Scientist: The target is a DUF6950 domain-containing protein from Paracoccus: MADRLGAFVEATASRPWDWATDNCTFWVADWALMRWGADFAARYRDRCRSEADAAALTAGGLVALVEPEIALPRKDAPAEGDIGVIEFRGRQVSAIWSGSHWLIRTPRGVAMVRARAIAIWGD

The starting binder is a nanobody, numbered sequentially along its chain: QVQLQESGGGSVQAGGSLTLSCAASGYTLKNLLVGWFRQAPGKENEGVAAILSRIGVATYADSVKGRFTISRDNAKDTVYLRMNSLKPEDTAIYYCASTAPGRTKPFTFDYWGQGTQVTVSS

The predicted pose of the binder on its target:
Amino acid sequence: MADRLGAFVEATASRPWDWATDNCTFWVADWALMRWGADFAARYRDRCRSEADAAALTAGGLVALVEPEIALPRKDAPAEGDIGVIEFRGRQVSAIWSGSHWLIRTPRGVAMVRARAIAIWGD
Amino acid sequence: QVQLQESGGGSVQAGGSLTLSCAASGYTLKNLLVGWFRQAPGKENEGVAAILSRIGVATYADSVKGRFTISRDNAKDTVYLRMNSLKPEDTAIYYCASTAPGRTKPFTFDYWGQGTQVTVSS
């Protein structure tokens, strides 16, 4: 279990950033698909091609965008591999819980951050 | 009409190699999780490998790590399993499976192929 998250991060951290394919939310959705077989970003993958598209999609808040698509239980505290939306530098950002930190995909790779979780899902 | 079709099965001697193919029709694999499973006579179905087709990230059962490689060609809606250093215990019917497009319920593969026999003789 722990080795699956580490392998996923290792395999994905060096991929080039791309608003259509490799951004922070689609990165977390890829993990959820791999771990649980469910793609909470499925309806949005063809509607995002640029930073402007991402801004339009998330205008009402990232939690509001993704929560209706996530079939996993909402949780008060994360376990390793759980997903969430965190508040980071004034923005809502999708993240994966490592067991000790939130992992986020950025244009420069994968970052470990401490941040307040707005929502957490997992089983 | 959605369909997965396996091909490439057959008989080989121990130490040999074989490549299985799994082609989707009626839907695309590019945003899906696709896996290979196998069932030997008298045994339960076991997962062998899975690939996240969108980005090519793969996982493997411990019993096949280093010997089997899963890959995909999204332009052809096809996933492959290259099997090297085959052993008699790899003898099984191999099944391809994928998640459905837009799937929201976790923990199951939705579409399954008919299976292809792999036989490894000593």
């Amino acid at each position: 279990m722990a080795d699956r998250l580490g392998a996923f991060v290792e395999a994905t951290a060096s991929r080039p950033w791309d608003w259509a394919t490799d951004n922070c939310t689609f990165w977390v959705a890829d993990w959820a698909l791999m771990r649980w077989g469910a793609d909470f970003a499925a309806r949005y993958r063809d509607r995002c091609r640029s930073e402007a598209d991402a801004a339009a999609l998330t205008a009402g808040g990232l939690v509001a965008l993704v929560e209706p698509e996530i079939a996993l239980p909402r949780k008060d505290a994360p376990a390793e591999g759980d997903i969430g939306v965190i508040e980071f530098r004034g923005r809502q950002v999708s993240a994966i819980w490592s067991g000790s930190h939130w992992l986020i995909r950025t244009p420069r790779g994968v970052a470990m951050v401490r941040a307040r979780a707005i929502a957490i899902w997992g089983d | 009409q959605v369909q997965l079709q396996e091909s490439g099965g057959g008989s080989v001697q121990a130490g040999g190699s074989l490549t299985l193919s799994c082609a989707a029709s009626g839907y695309t694999l590019k945003n899906l999780l696709v896996g290979w499973f196998r069932q030997a006579p008298g045994k339960e179905n076991e997962g062998v490998a899975a690939i996240l087709s969108r980005i090519g990230v793969a996982t493997y059962a411990d019993s096949v790590k280093g010997r089997f490689t899963i890959s995909r060609d999204n332009a052809k809606d096809t996933v492959y399993l290259r099997m090297n250093s085959l052993k008699p215990e790899d003898t099984a019917i191999y099944y391809c499976a994928s998640t459905a497009p837009g799937r929201t319920k976790p923990f199951t593969f939705d579409y399954w192929g008919q299976g292809t026999q792999v036989t490894v003789s000593s």

Colleague: All structures and outcomes here are computed, and none has been checked by experiment.

Scientist: What does L33N do in the binder's CDR1?

Colleague: Predicted affinity is much lower. In the starting design, our template, the binder's L33 rests against the target's L33 and M34, a hydrophobic pair. With asparagine there is no reliable pose to inspect, but a polar amide is probably a poor partner for that greasy surface.

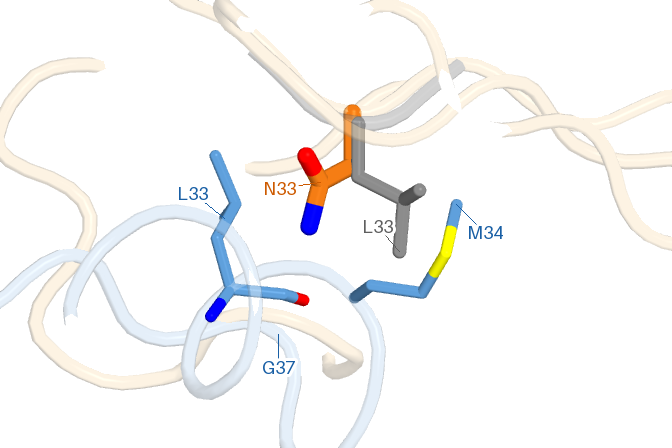
L33N laid onto the template's pose near target L33, M34 and G37, with the old side chain gray, the new one orange and target residues blue. Each close-up shows one of several predicted models, with close polar atoms joined by dashes; the description keeps to bonds found in a majority of the models.

Scientist: And L33A at the same position?

Colleague: That design has lower predicted affinity than the template, and again its placement is uncertain. Alanine is nonpolar, but its lone methyl group probably cannot reach the target's L33 and M34 as leucine does.

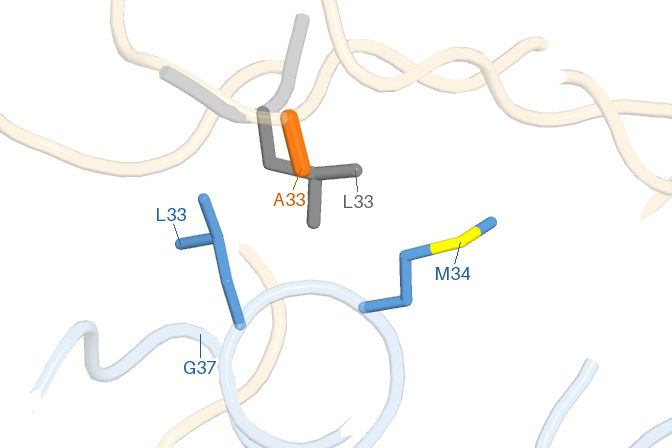
L33A beside target L33, M34 and G37.

Scientist: What about N31Y, V57W and P106I together?

Colleague: Predicted affinity falls sharply. In the template, N31 in CDR1 touches target R45, V57 in CDR2 meets target A11 and M34, and P106 in CDR3 lies against target W36. Every replacement is larger, so crowding is plausible, but with no dependable pose and simultaneous substitutions, none can be singled out.

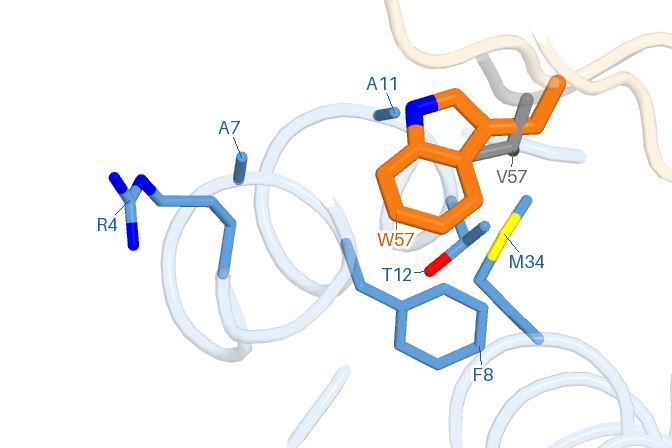
V57W among target R4, A7, F8, A11, T12 and M34.

Scientist: How does T59I in CDR2 fare?

Colleague: Predicted affinity is about the same, so the template stays. Threonine and isoleucine both lean on the target's M34. Trading the hydroxyl for more hydrocarbon finds no new partner, which may explain why so little changes.

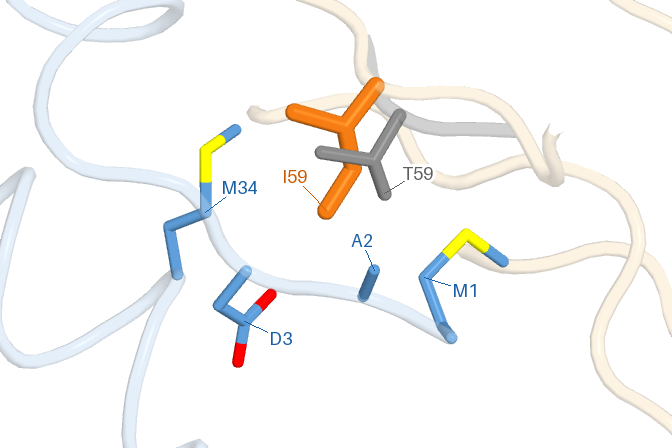
T59I near target M1, A2, D3 and M34.

Scientist: Suppose we combine L33F, I55S and G102S?

Colleague: The result is far lower predicted affinity, with no trustworthy pose. The binder's L33 covered target L33 and M34, I55 in CDR2 lay along target R15, and G102 in CDR3 only grazed target A42. A rigid ring might fit badly at 33, and serine offers less packing surface at 55, but their effects cannot be separated.

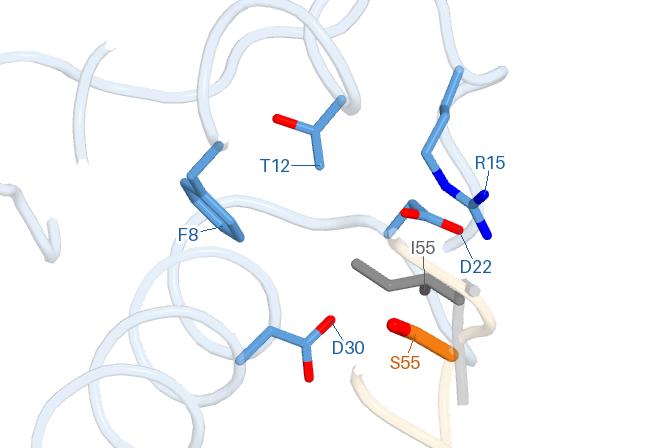
I55S near target F8, T12, R15, D22 and D30.

Scientist: What happens with V57A, T99N and R103S?

Colleague: Predicted affinity goes down. The smaller A57 keeps target M34 but loses A11. In CDR3, N99 only brushes target G37, where threonine sat snugly, while S103 makes a backbone hydrogen bond with target D39, which arginine hardly touched. The binder's P106 also shifts from target W36 to A71, and its N31 leaves target R45. Lost packing may outweigh the new bond, though no single substitution can be blamed.

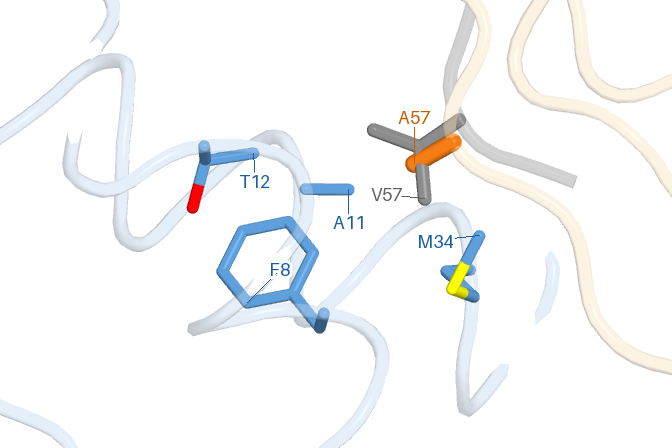
V57A beside target F8, A11, T12 and M34.

Scientist: How about L33V by itself?

Colleague: It lowers predicted affinity. Valine still touches the target's L33 and M34, but the binder's V57 loses target M34 and its N31 loses target R45, despite a new salt bridge from binder R103 to target E69. Taken with alanine and asparagine, this suggests that position 33 needs leucine's reach as well as its hydrophobicity.

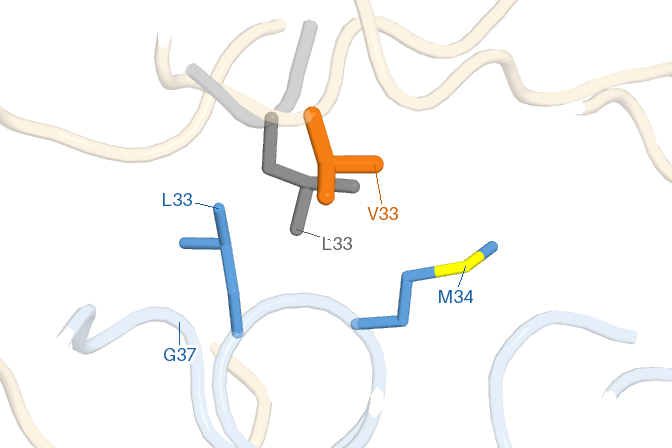
L33V against target L33, M34 and G37.

Scientist: What does T104I do in CDR3?

Colleague: Predicted affinity is higher, and this design becomes the template. Threonine barely reached the target's A38 and A71. Isoleucine nestles among target W36, A38, F40, I70 and L72, and its backbone hydrogen-bonds to the backbone of target E69 and A71. The binder's T99 and R103 gain hydrogen bonds to the target backbone at G37 and I70.

Some packing elsewhere goes, including binder L33 on target L33. My inference is that burying a nonpolar side chain in this pocket more than compensates, holding the loop where its hydrogen bonds can form.

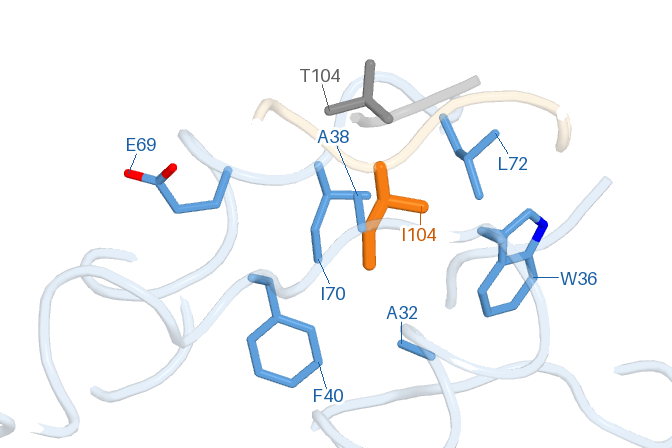
T104I, with the old binder laid onto the new pose, among target A32, W36, A38, F40, E69, I70 and L72.

Scientist: On that template, what comes of F107H, also in CDR3?

Colleague: Lower predicted affinity. Phenylalanine lay against the target's W36 and G37, whereas histidine makes only a backbone hydrogen bond with W36. The binder's I104 loses its backbone bonds to target E69 and A71, and its T99 loses the bond to target G37. Although CDR1 and CDR2 gain some packing, the more polar ring seems to loosen CDR3's hold.

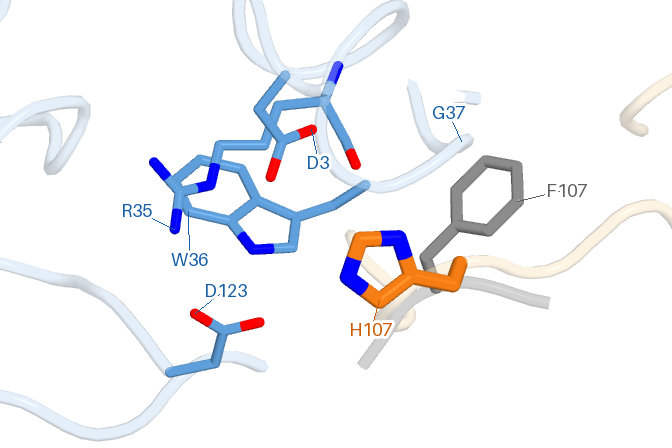
F107H near target D3, R35, W36, G37 and D123.

Scientist: And N31M, R54E and K105M in one design?

Colleague: Predicted affinity drops a long way, and the pose is unresolved. The binder's N31 and K105 had only glancing contacts. Its R54, in CDR2, sat against target R45, a like charge, so glutamate might look attractive. But the acidic target D30 is also close, and formed a salt bridge with R54 in the starting design. Repulsion there is possible, though either methionine could also be responsible.

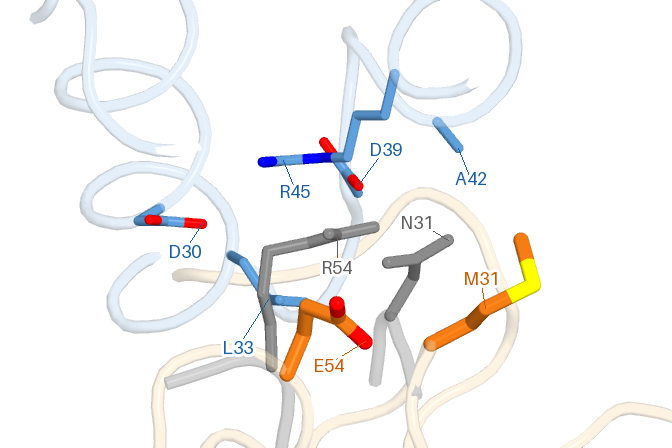
R54E and N31M laid onto the template's pose near target D30, L33, D39, A42 and R45.

Scientist: What does I104F give?

Colleague: A much lower predicted affinity. Phenylalanine touches target A38, I70, A71 and L72, but lacks isoleucine's contact with W36 and F40 and its backbone bonds to E69 and A71. The binder's T99 and R103 lose hydrogen bonds to target G37 and P68 too. The ring is probably too bulky or flat to seat in the pocket, so hydrophobicity alone is not enough.

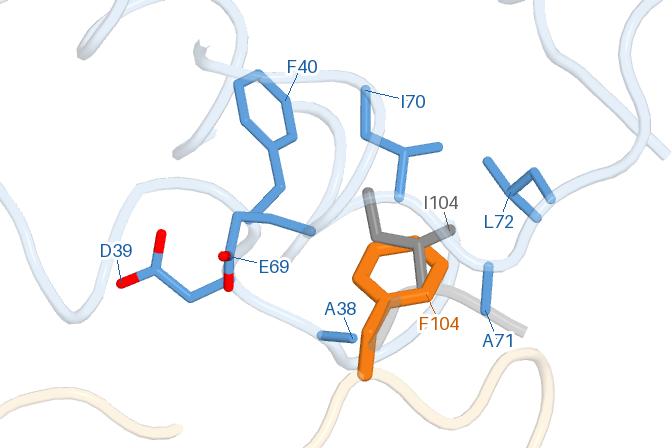
I104F beside target A38, F40, E69, I70, A71 and L72.

Scientist: How do L32G, I55Y and F107Y fare together?

Colleague: Predicted affinity is far below the template's, and no convincing pose emerges. Previously, binder L32 in CDR1 just skimmed target L33, I55 rested on target R15 and D30, and F107 covered target W36 and G37. Glycine could make its loop floppier, and each tyrosine adds size and a hydroxyl, but the cause remains open.

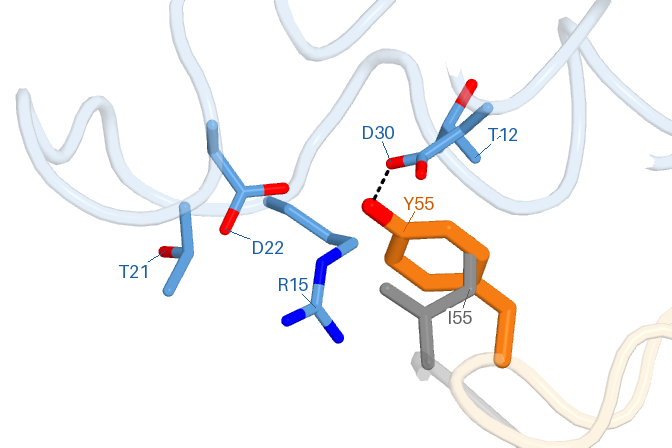
I55Y near target T12, R15, T21, D22 and D30.

Scientist: What about F107I alone?

Colleague: Predicted affinity rises, making this the new template. Isoleucine touches the same target residues as phenylalanine, W36 and G37, while the binder's I104 adds a backbone hydrogen bond with target L72. The contacts change little, so the explanation is tentative: a compact, nonpolar side chain may let CDR3 settle more closely.

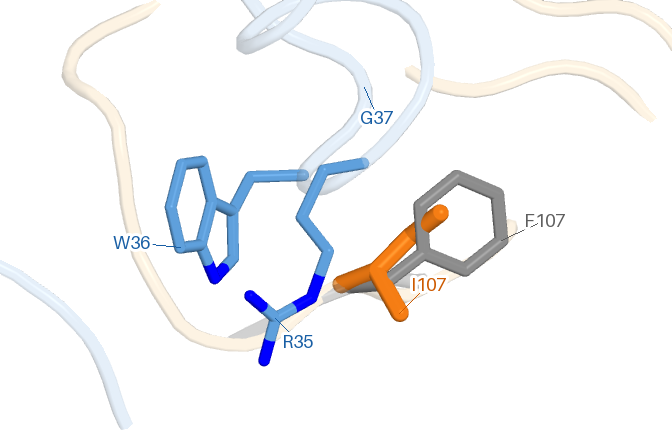
F107I against target R35, W36 and G37.

Scientist: And if we make L29F, T59Q and I107Y?

Colleague: That combination lowers predicted affinity. Position 29 in CDR1 has no lasting target contact with either residue. Q59 keeps target M34 and adds a hydrogen bond to the backbone of target R4. Y107 loses isoleucine's hold on target W36 and G37, and the binder's T99 and R103 lose hydrogen bonds, although its K30 gains a salt bridge to target D46. I suspect the tyrosine, but this design does not isolate it.

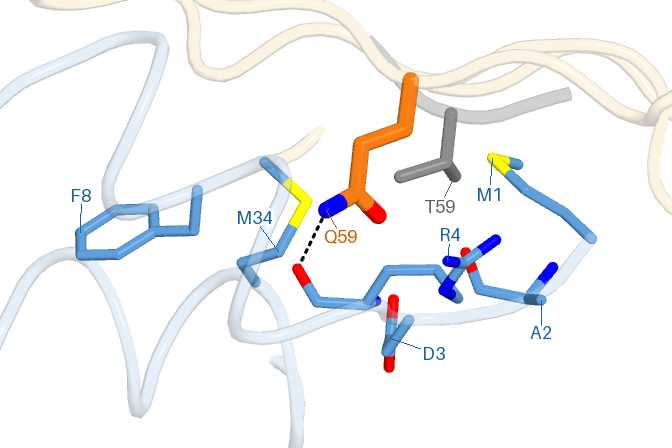
T59Q near target M1, A2, D3, R4, F8 and M34.

Scientist: What does T59Q do on its own?

Colleague: It leaves predicted affinity essentially unchanged, so it is not carried forward. Glutamine touches target M34 as threonine did and hydrogen-bonds to target R4, while the binder's L52 picks up M34. The new bond may simply replace one with water, bringing little net gain.

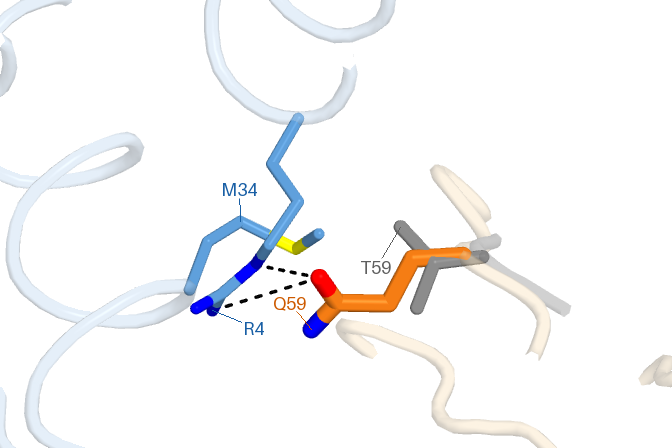
T59Q beside target R4 and M34.

Scientist: What if T59Q comes with L52I and V57A, all in CDR2?

Colleague: Predicted affinity is higher, and all three enter the template. I52 keeps leucine's contacts with target D30 and L33 and adds M34. A57 only grazes target A11 and M34, where valine sat firmly. Q59 now lies against target R4 as well as M34, hydrogen-bonding to R4's side chain and backbone. Elsewhere, binder L33 gains target G37, and binder I104 gains target A32.

A smaller residue at 57 may let its neighbours approach more closely. Still, T59Q alone was neutral and V57A appeared earlier in a design predicted to be weaker, so the credit belongs to the combination.

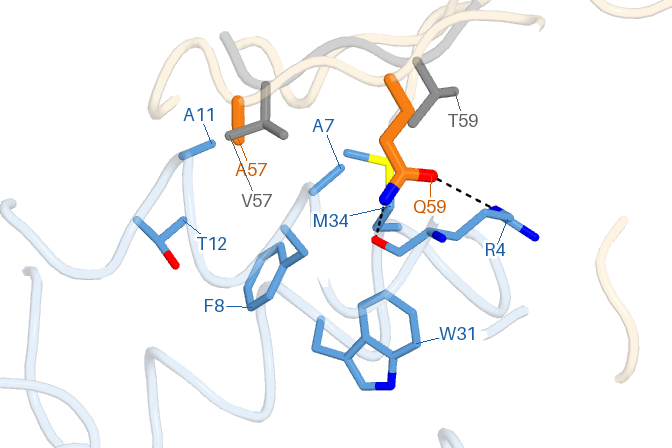
T59Q and V57A near target R4, A7, F8, A11, T12, W31 and M34.

Scientist: What is the effect of I104T in this setting?

Colleague: Predicted affinity falls steeply. Threonine merely brushes target A38, D39, E69 and A71, giving up isoleucine's packing in the pocket and its backbone bonds. The binder's T99 and R103 lose their bonds to target G37 and P68, and new ones to target T21 and D39 apparently cannot compensate. This supports I104 as an anchor even with the other substitutions present.

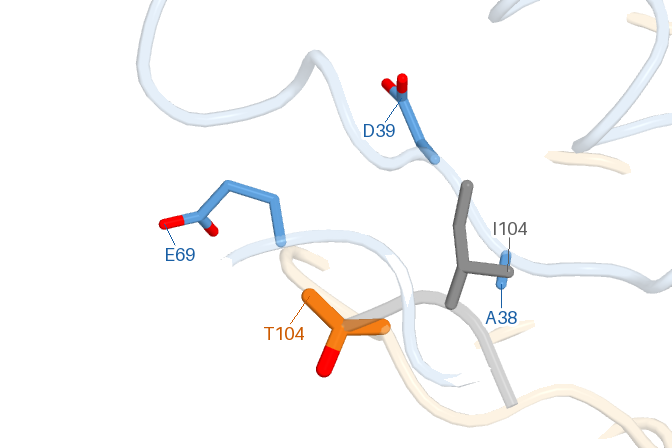
I104T, with the old binder laid onto the new pose, near target A38, D39 and E69.

Scientist: And I107Y by itself?

Colleague: Predicted affinity is lower than the template's. Tyrosine packs against and hydrogen-bonds to target W36 and D123, but gives up isoleucine's contact with G37. The binder's L33 and T99 also lose contacts with that glycine, and its R103 loses the bond to target P68 while gaining one to D39. The larger ring seems to win local bonds at the cost of the surrounding fit.

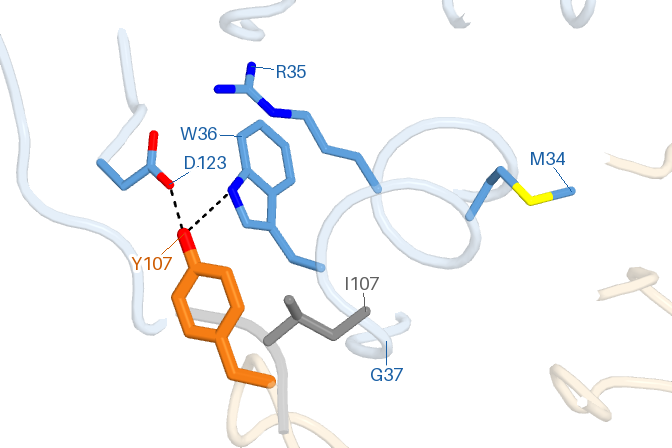
I107Y near target M34, R35, W36, G37 and D123.

Scientist: Which design is best overall?

Colleague: The one carrying L52I, V57A, T59Q, T104I and F107I, which has a confidently modelled interface and far higher predicted affinity than the start: QVQLQESGGGSVQAGGSLTLSCAASGYTLKNLLVGWFRQAPGKENEGVAAIISRIGAAQYADSVKGRFTISRDNAKDTVYLRMNSLKPEDTAIYYCASTAPGRIKPITFDYWGQGTQVTVSS

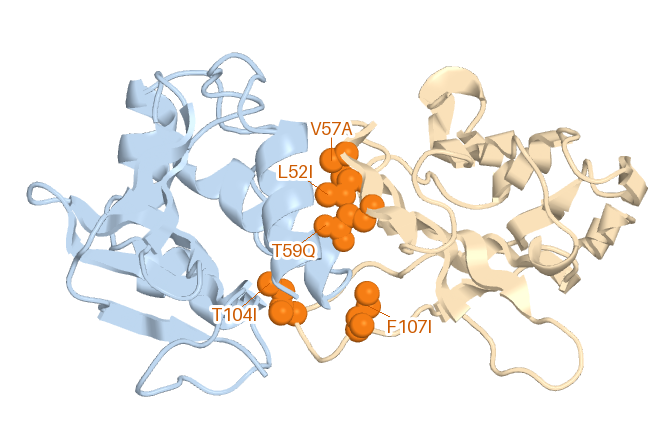
The final complex, with the target pale blue, the binder pale orange and the side chains that differ from the start as orange spheres.

Scientist: So what does this target want from a binder?

Colleague: The predictions favor well-fitted aliphatic side chains. Isoleucine at binder position 104 fills the pocket formed by target A32, W36, A38, F40, I70 and L72, while T99, R103 and I104 hydrogen-bond to the nearby target backbone. Isoleucine also suits 107, against target W36 and G37, and leucine suits 33, against target M34 and G37. In CDR2, the predictions favor I52, A57 and Q59 as a set around target M34 and R4, with the retained R54 and I55 meeting target D30.

They argue against shorter or polar residues at 33, threonine or phenylalanine at 104, and histidine or tyrosine at 107. They also discourage adding a hydrogen bond at the expense of the packing around it.